The target is a cysteine methyltransferase from Limnobaculum.

Target sequence: MENDEPSLPTRIYTVVASIPPGKVTTYGTVARLAGAAGAARHVGIILSRLPEGSTLPWFRVVNSQGKISLTGPDYIRQKQALLADGVLFTRSDRINFKIYGWLTQP

Starting nanobody binder, numbered sequentially like the target: QVQLVETGGGLVQPGGSLKLSCAASGSKFPIIMMGWYRQAPGKQRELVATMNFLGIPYSEDSVKGRFTISRDNAKNTVYLQMNSLKPEDTAVYYCNAKTVGGLFYEYWGQGTQVTVSS

Here is the predicted structure of the unmutated complex.
Amino acid sequence: MENDEPSLPTRIYTVVASIPPGKVTTYGTVARLAGAAGAARHVGIILSRLPEGSTLPWFRVVNSQGKISLTGPDYIRQKQALLADGVLFTRSDRINFKIYGWLTQP
Amino acid sequence: QVQLVETGGGLVQPGGSLKLSCAASGSKFPIIMMGWYRQAPGKQRELVATMNFLGIPYSEDSVKGRFTISRDNAKNTVYLQMNSLKPEDTAVYYCNAKTVGGLFYEYWGQGTQVTVSS
Repeated sequence: MENDEPSLPTRIYTVVASIPPGKVTTYGTVARLAGAAGAARHVGIILSRLPEGSTLPWFRVVNSQGKISLTGPDYIRQKQALLADGVLFTRSDRINFKIYGWLTQP
Repeated sequence: QVQLVETGGGLVQPGGSLKLSCAASGSKFPIIMMGWYRQAPGKQRELVATMNFLGIPYSEDSVKGRFTISRDNAKNTVYLQMNSLKPEDTAVYYCNAKTVGGLFYEYWGQGTQVTVSS
């Protein structure tokens, strides 16, 4: 039998879809839970390829510093989505993982 | 195109148990998450529990320790074991399934009534 494991994009989408409302996780955590530990950059690439109109909660994925990695209009879009989701930012533009983190602790 | 068939609702006394079942059919794409929402009269529908394709569960705090979600990926079926039921658990329970196949799609069952009353 050939490999019957879901593709890496499907596994990544599954992890991202599982992030609870009002919570965030990191690219590294998504990679680890998808069975591709160390592939955090690849998670970012896969999420950037989501078609327009996707309702997958891609916005709940931030970098390990609790910051939005995107810039310009994309930064604004993600921040607005997180604020609407009830996720608040500190004065240093970071998200407190102790309050909002999902599976971000060792 | 995806059909969700729910069973297991009913009337029970406080402290009782029920097991809900929901089987999905007709999906062209992997069903990446299945779960249960509930809606009590006069309230908004709220998430109860989910189980994704990878076996990662989620449960709301109000049901943790009392409700256990499980999933059979081969049958595309999700189960909710509800123990220590309280009157506050009275609601219509809706099965939910999510797929990814270009776009992210969400499907709902018709709901099954759970009533916890003396």

All structures and binding effects here are computed predictions, not measurements.

## Positions 32 and 33

Q: In the binder's CDR1, Ile32 rests against target Thr14, and Met33 against Ala17 and Ser18. Suppose Ile32→Ser and Met33→Leu are introduced together. What happens to binding?

A: It is predicted to improve greatly, and this candidate becomes the running best. Ser32 only grazes Thr14, while Leu33 keeps the Ser18 contact. Less bulk may let the binder settle against this target helix, though neither edit can be credited alone.

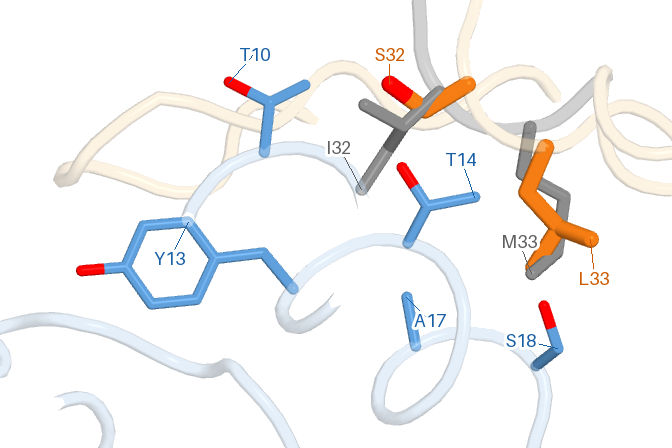
Ile32→Ser and Met33→Leu near target Thr14, Ala17 and Ser18, with old side chains gray, new ones orange and target residues blue. The close-ups each come from a single predicted structure, whose polar contacts are dashed; some don't hold up in repeat predictions, and the text doesn't count them.

## Position 53

Q: Binder Phe53, in CDR2, lies against target Pro6 and Thr14. What is the expected outcome of Phe53→Leu?

A: Predicted binding is comparable to the running best, so Phe53 stays. Leu53 only brushes those residues, but binder Ser32 now packs against Thr14 and hydrogen-bonds to it, perhaps offsetting the loss.

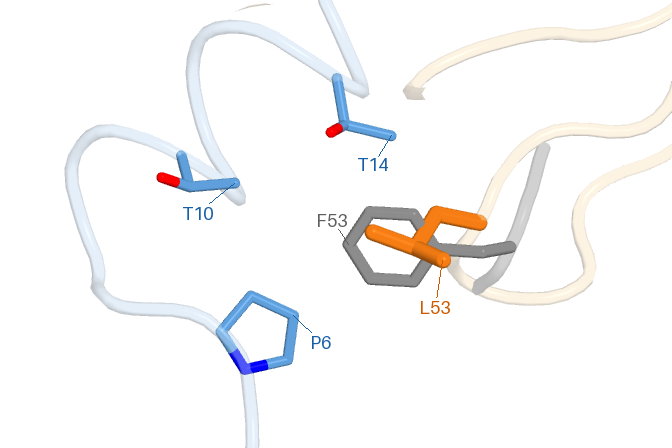
Phe53→Leu beside target Pro6, Thr10 and Thr14.

## Positions 56 and 58

Q: In CDR2, binder Ile56 contacts target Leu33 and Trp102, and Tyr58 contacts target Pro20. Does binding get worse or better with Ile56→Phe and Tyr58→Asp?

A: Much worse, the prediction says, and both edits are dropped. No reliable bound arrangement emerges. Phenylalanine may crowd the hydrophobic patch, or aspartate may be a poor partner for proline's nonpolar ring.

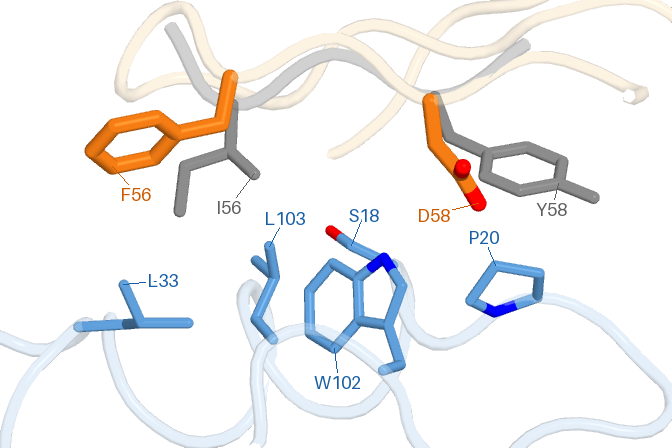
Ile56→Phe and Tyr58→Asp, overlaid on the earlier pose, near target Pro20, Leu33 and Trp102.

## Position 54

Q: Binder Leu54, in CDR2, lightly touches target Arg11, Thr14, Val15 and Leu33. Hypothetically, would Leu54→Val make binding worse or better?

A: Far worse, as modelled, so Leu54 stays. The candidate cannot be placed on the target with confidence. Valine is also hydrophobic, but it is shorter and branches next to the backbone, so it may not reach the same surface.

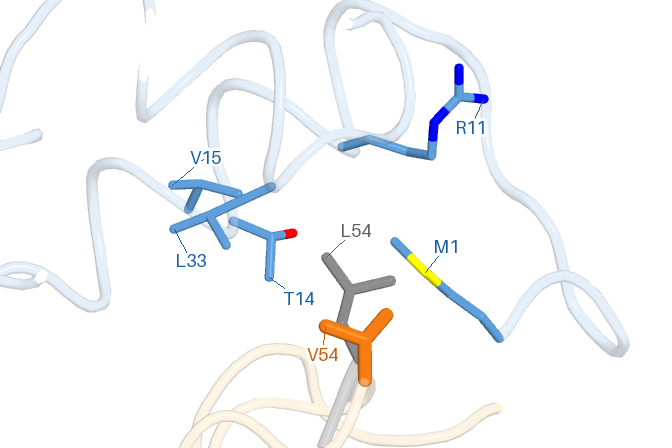
Leu54→Val among target Arg11, Thr14, Val15 and Leu33.

## Positions 54 and 101

Q: Besides Leu54's light contacts, binder Gly101 in CDR3 grazes target Tyr13. How would binding shift with Leu54→Asn and Gly101→Thr?

A: It is expected to weaken sharply, and neither edit is kept. The binder moves, leaving Asn54 without a lasting contact and Thr101 just brushing target Thr10. Binder Phe53 loses Pro6 and Thr14, and Ile56 loses Trp102. Either edit could lie behind this loosening of CDR2.

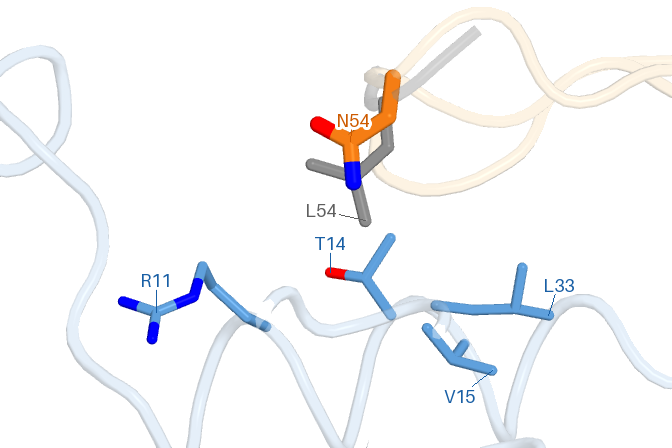
Leu54→Asn near target Arg11, Thr14, Val15 and Leu33.

## Positions 52 and 104

Q: Binder Asn52, in CDR2, packs against target Thr14 and hydrogen-bonds to Ser18. Phe104, in CDR3, covers target Ala17, Thr55 and Leu56. Suppose Asn52→Asp and Phe104→Tyr are introduced. What happens?

A: Predicted binding falls steeply, with no dependable pose, and both are discarded. Aspartate trades a hydrogen-bond donor for a charge, and tyrosine adds a hydroxyl to a packed ring. Either could be costly to bury.

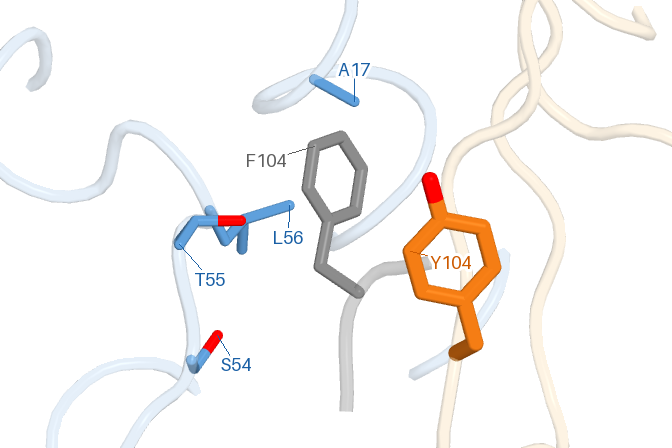
Phe104→Tyr, overlaid on the earlier pose, near target Ala17, Thr55 and Leu56.

## Position 54 on its own

Q: With binder Leu54 still skimming target Arg11, Thr14, Val15 and Leu33, what is the expected outcome of Leu54→Asn alone?

A: Predicted binding is severely impaired relative to the running best, which stands. No convincing complex forms, so this edit does harm without Gly101→Thr. Asparagine is near leucine in size, which suggests its polarity is the problem.

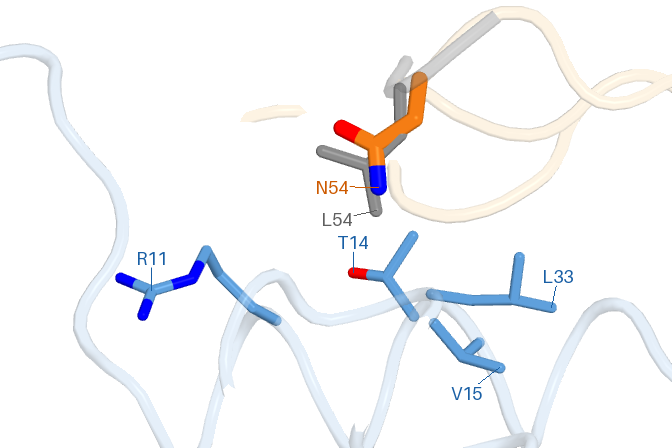
Leu54→Asn beside target Arg11, Thr14, Val15 and Leu33.

## Positions 54 and 58

Q: Binder Leu54 grazes the target around Thr14 and Val15, while Tyr58 leans on Pro20. Does binding get worse or better with Leu54→Gln and Tyr58→Arg?

A: Much worse, by prediction, and neither is retained. The binder's placement becomes uncertain. Both edits put flexible polar chains on largely nonpolar surfaces, but their effects cannot be separated.

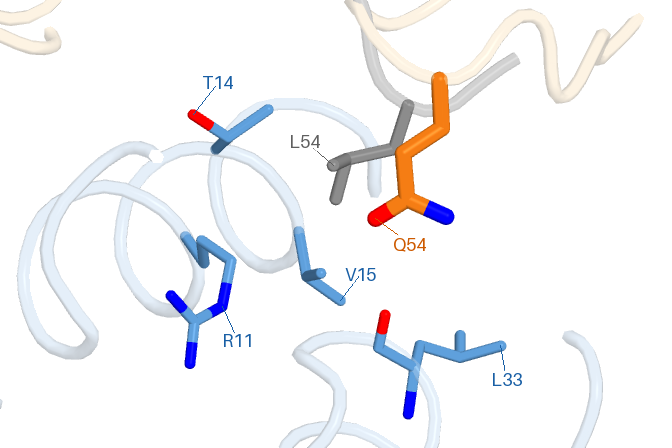
Leu54→Gln, overlaid on the earlier pose, near target Arg11, Thr14, Val15 and Leu33.

## A ring at position 54

Q: Hypothetically, would Leu54→His, replacing the binder's light contacts with target Arg11, Thr14, Val15 and Leu33, make binding worse or better?

A: Far worse, as computed, and there is no trustworthy pose. Leu54 stays. Taken with valine and asparagine, this suggests the site needs both leucine's shape and its nonpolar character.

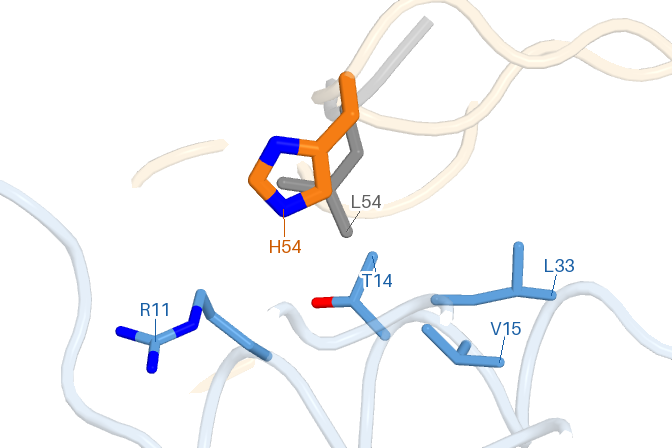
Leu54→His, overlaid on the earlier pose, among target Arg11, Thr14, Val15 and Leu33.

## Position 104

Q: Binder Phe104 spans target Ala17, Thr55 and Leu56. How would binding shift with Phe104→Val?

A: It is predicted to strengthen, making this the running best. Val104 keeps only Leu56, but other contacts appear. Binder Gly102 makes a backbone hydrogen bond to target Ser54, binder Leu103 meets Pro51, and Phe53 reaches Thr10. Removing the ring probably lets CDR3 lie closer to the target's loop.

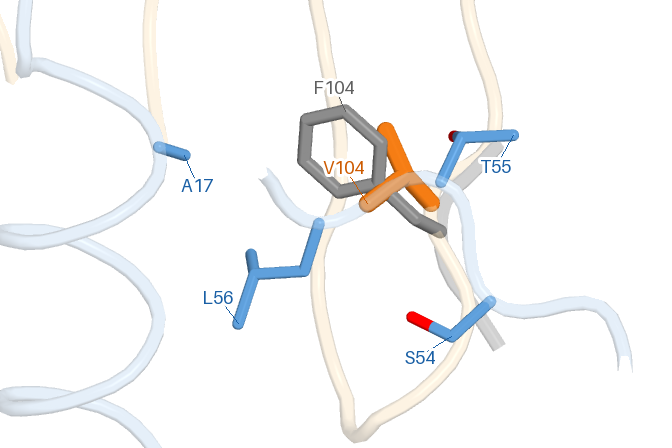
Phe104→Val near target Ala17, Ser54, Thr55 and Leu56.

## Positions 52 and 58

Q: Binder Asn52 touches target Thr14 and hydrogen-bonds to Ser18, and Tyr58 sits on Pro20. Suppose Asn52→His and Tyr58→Val are introduced. What happens?

A: Binding is expected to weaken greatly, so both are set aside. No credible bound position is found. Histidine may be too bulky to preserve the hydrogen bond, or valine too short to cover Pro20.

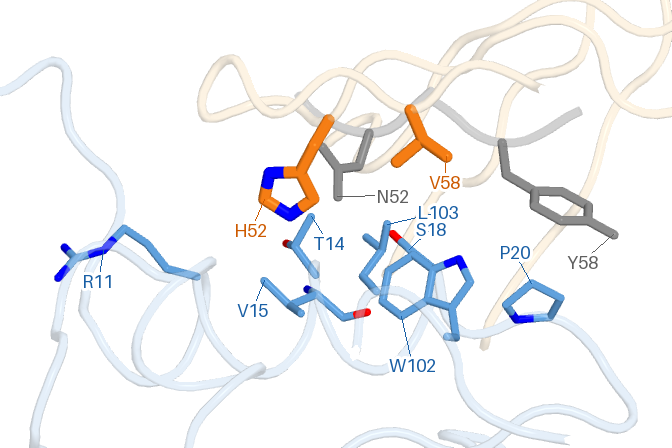
Asn52→His and Tyr58→Val near target Thr14, Ser18 and Pro20.

## Position 53 revisited

Q: Binder Phe53 now contacts target Pro6, Thr10 and Thr14. What is the expected outcome of Phe53→Met?

A: Predicted binding improves, and this candidate takes over as the running best. Met53 keeps Pro6 and Thr14 but gives up Thr10, while binder Leu54 presses more firmly on Thr14. Methionine may offer reach that leucine lacks, with more flexibility than a ring.

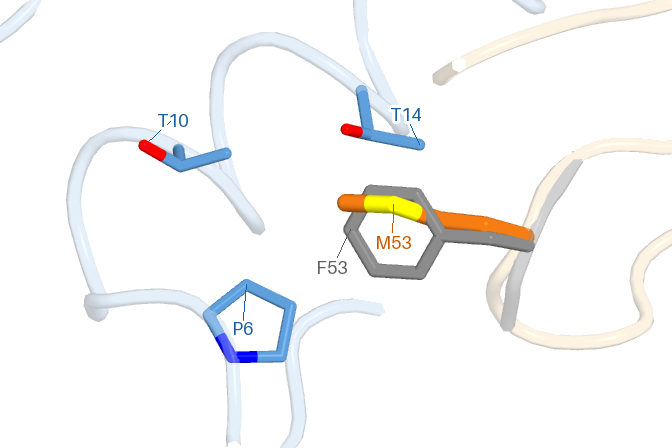
Phe53→Met beside target Pro6, Thr10 and Thr14.

## Position 58

Q: Binder Tyr58 rests on target Pro20. Does binding get worse or better with Tyr58→His?

A: Neither, by prediction, so Tyr58 stays. His58 makes the same contact, suggesting that either flat ring can lie against proline.

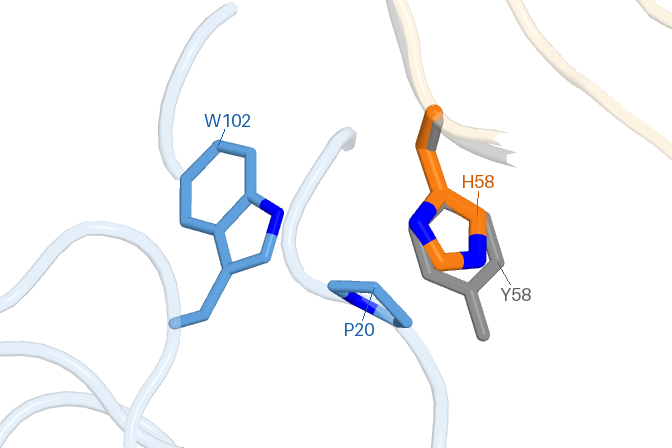
Tyr58→His near target Pro20 and Trp102.

## Position 98

Q: Binder Lys98, in CDR3, makes no consistent contact with the target. Hypothetically, would Lys98→Tyr make binding worse or better?

A: Worse, as modelled, and Lys98 stays. Tyr98 makes no lasting contact either, so the contacts do not explain the result. An effect on CDR3's shape is possible.

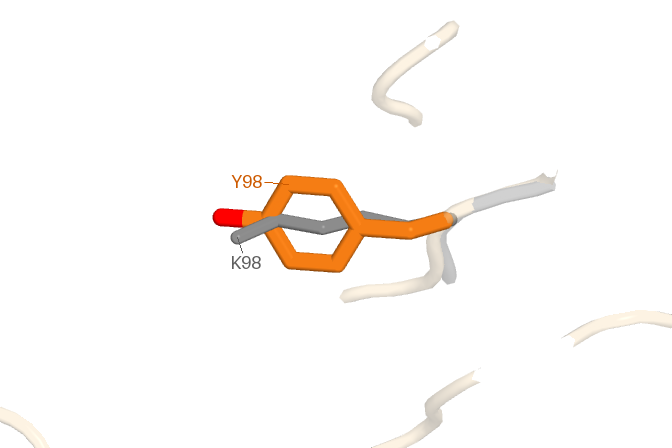
Lys98→Tyr, with no target residue close enough to show.

## Position 32

Q: Binder Ser32 only brushes target Thr14. How would binding shift with Ser32→Leu?

A: It is predicted to weaken substantially, so serine remains. Leu32 packs against target Tyr13 and Thr14, but binder Gly102 loses its hydrogen bond to Ser54. Extra bulk at the helix may prop CDR3 away from the target's loop.

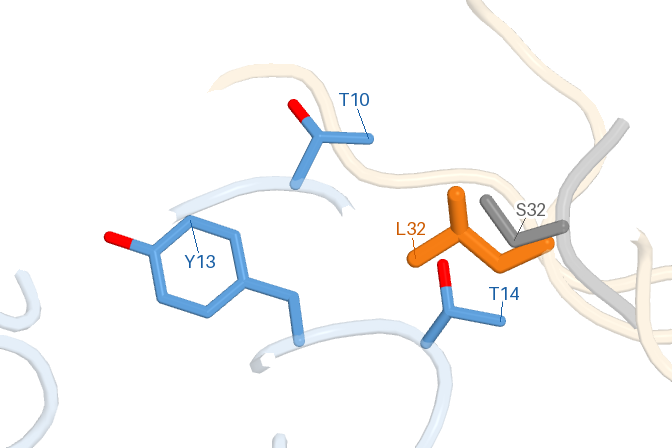
Ser32→Leu near target Thr10, Tyr13 and Thr14.

## Positions 98 and 102

Q: Binder Lys98 has no steady target partner, while Gly102 hydrogen-bonds through its backbone to target Ser54. Suppose Lys98→Tyr and Gly102→Asp are introduced. What happens?

A: Predicted binding drops sharply, and neither is kept. Tyr98 stays out of contact, Asp102 loses the hydrogen bond and merely grazes Pro51, and binder Leu103 loses its hold on Ser54. The drop exceeds that of Lys98→Tyr alone, suggesting that glycine's small size or flexibility matters.

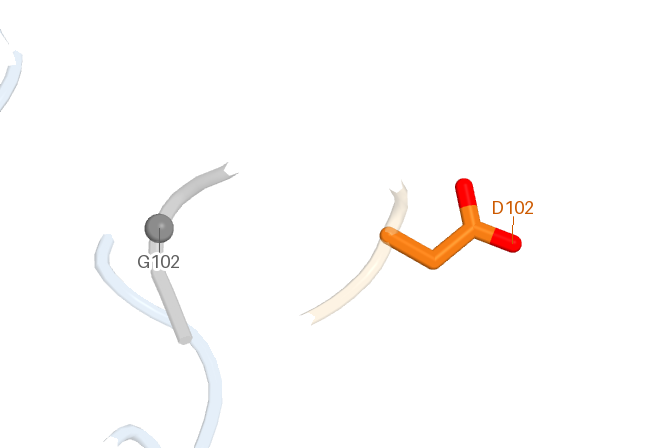
Gly102→Asp, with the old binder overlaid on the new pose and no target residue close enough to show.

## Positions 98 and 103

Q: Binder Lys98 lacks a stable target contact, and its CDR3 neighbor Leu103 lies against target Pro51 and Ser54. What is the expected outcome of Lys98→Tyr with Leu103→Asn?

A: Predicted binding is heavily impaired, and the running best stands. The binder shifts, with Tyr98 grazing target Thr55 and Asn103 finding no steady partner. Gly102's hydrogen bond and Val104's contact with Leu56 both disappear. Lys98→Tyr alone costs less, so leucine's nonpolar packing probably helps anchor CDR3.

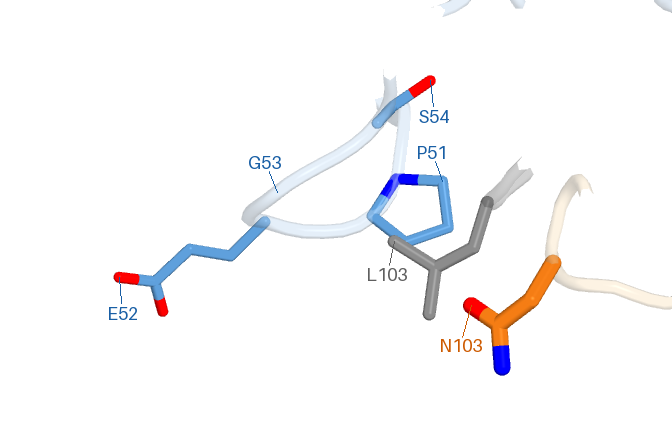
Leu103→Asn beside target Pro51, Glu52, Gly53 and Ser54.

## What this target wants

The best design overall carries Ile32→Ser, Met33→Leu, Phe53→Met and Phe104→Val. It is predicted to bind far better than the starting nanobody, with a confidently modelled interface.

Final sequence: QVQLVETGGGLVQPGGSLKLSCAASGSKFPISLMGWYRQAPGKQRELVATMNMLGIPYSEDSVKGRFTISRDNAKNTVYLQMNSLKPEDTAVYYCNAKTVGGLVYEYWGQGTQVTVSS

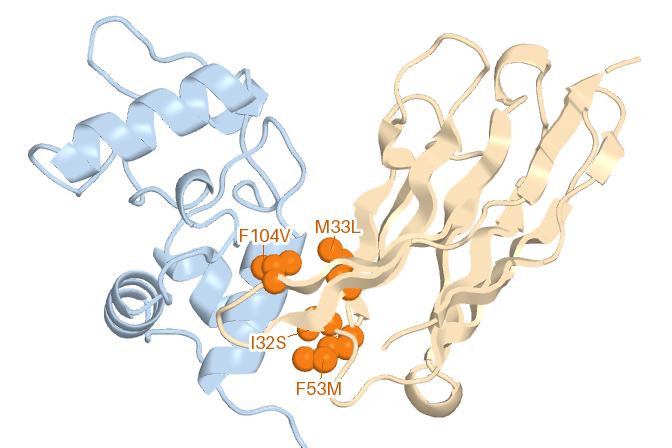
The final complex, with the target pale blue, the binder pale orange and the side chains that differ from the start as orange spheres.

Along the target helix from Thr10 to Ser18, the predictions favor a small residue at binder position 32, flexible methionine at 53 and, emphatically, leucine at 54. Binder Leu33 and Val100 rest on Ser18 and Tyr13, and Asn52 hydrogen-bonds to Ser18. Nearby, binder Ile56 covers target Leu33 and Trp102, and a tyrosine or histidine ring at 58 suits Pro20. Positions 33, 52 and 56 change only in paired edits and 100 never changes, so their preferences are less certain.

At the target loop from Pro51 to Leu56, the predictions favor glycine at binder position 102 for its backbone hydrogen bond, nonpolar leucine at 103 and compact valine at 104.

They argue against bulk at 32, shorter or polar replacements at 54, tyrosine at 98 and, on paired evidence, aspartate at 102 or asparagine at 103. Overall, they favor modest side chains that let the binder meet the helix and the loop together.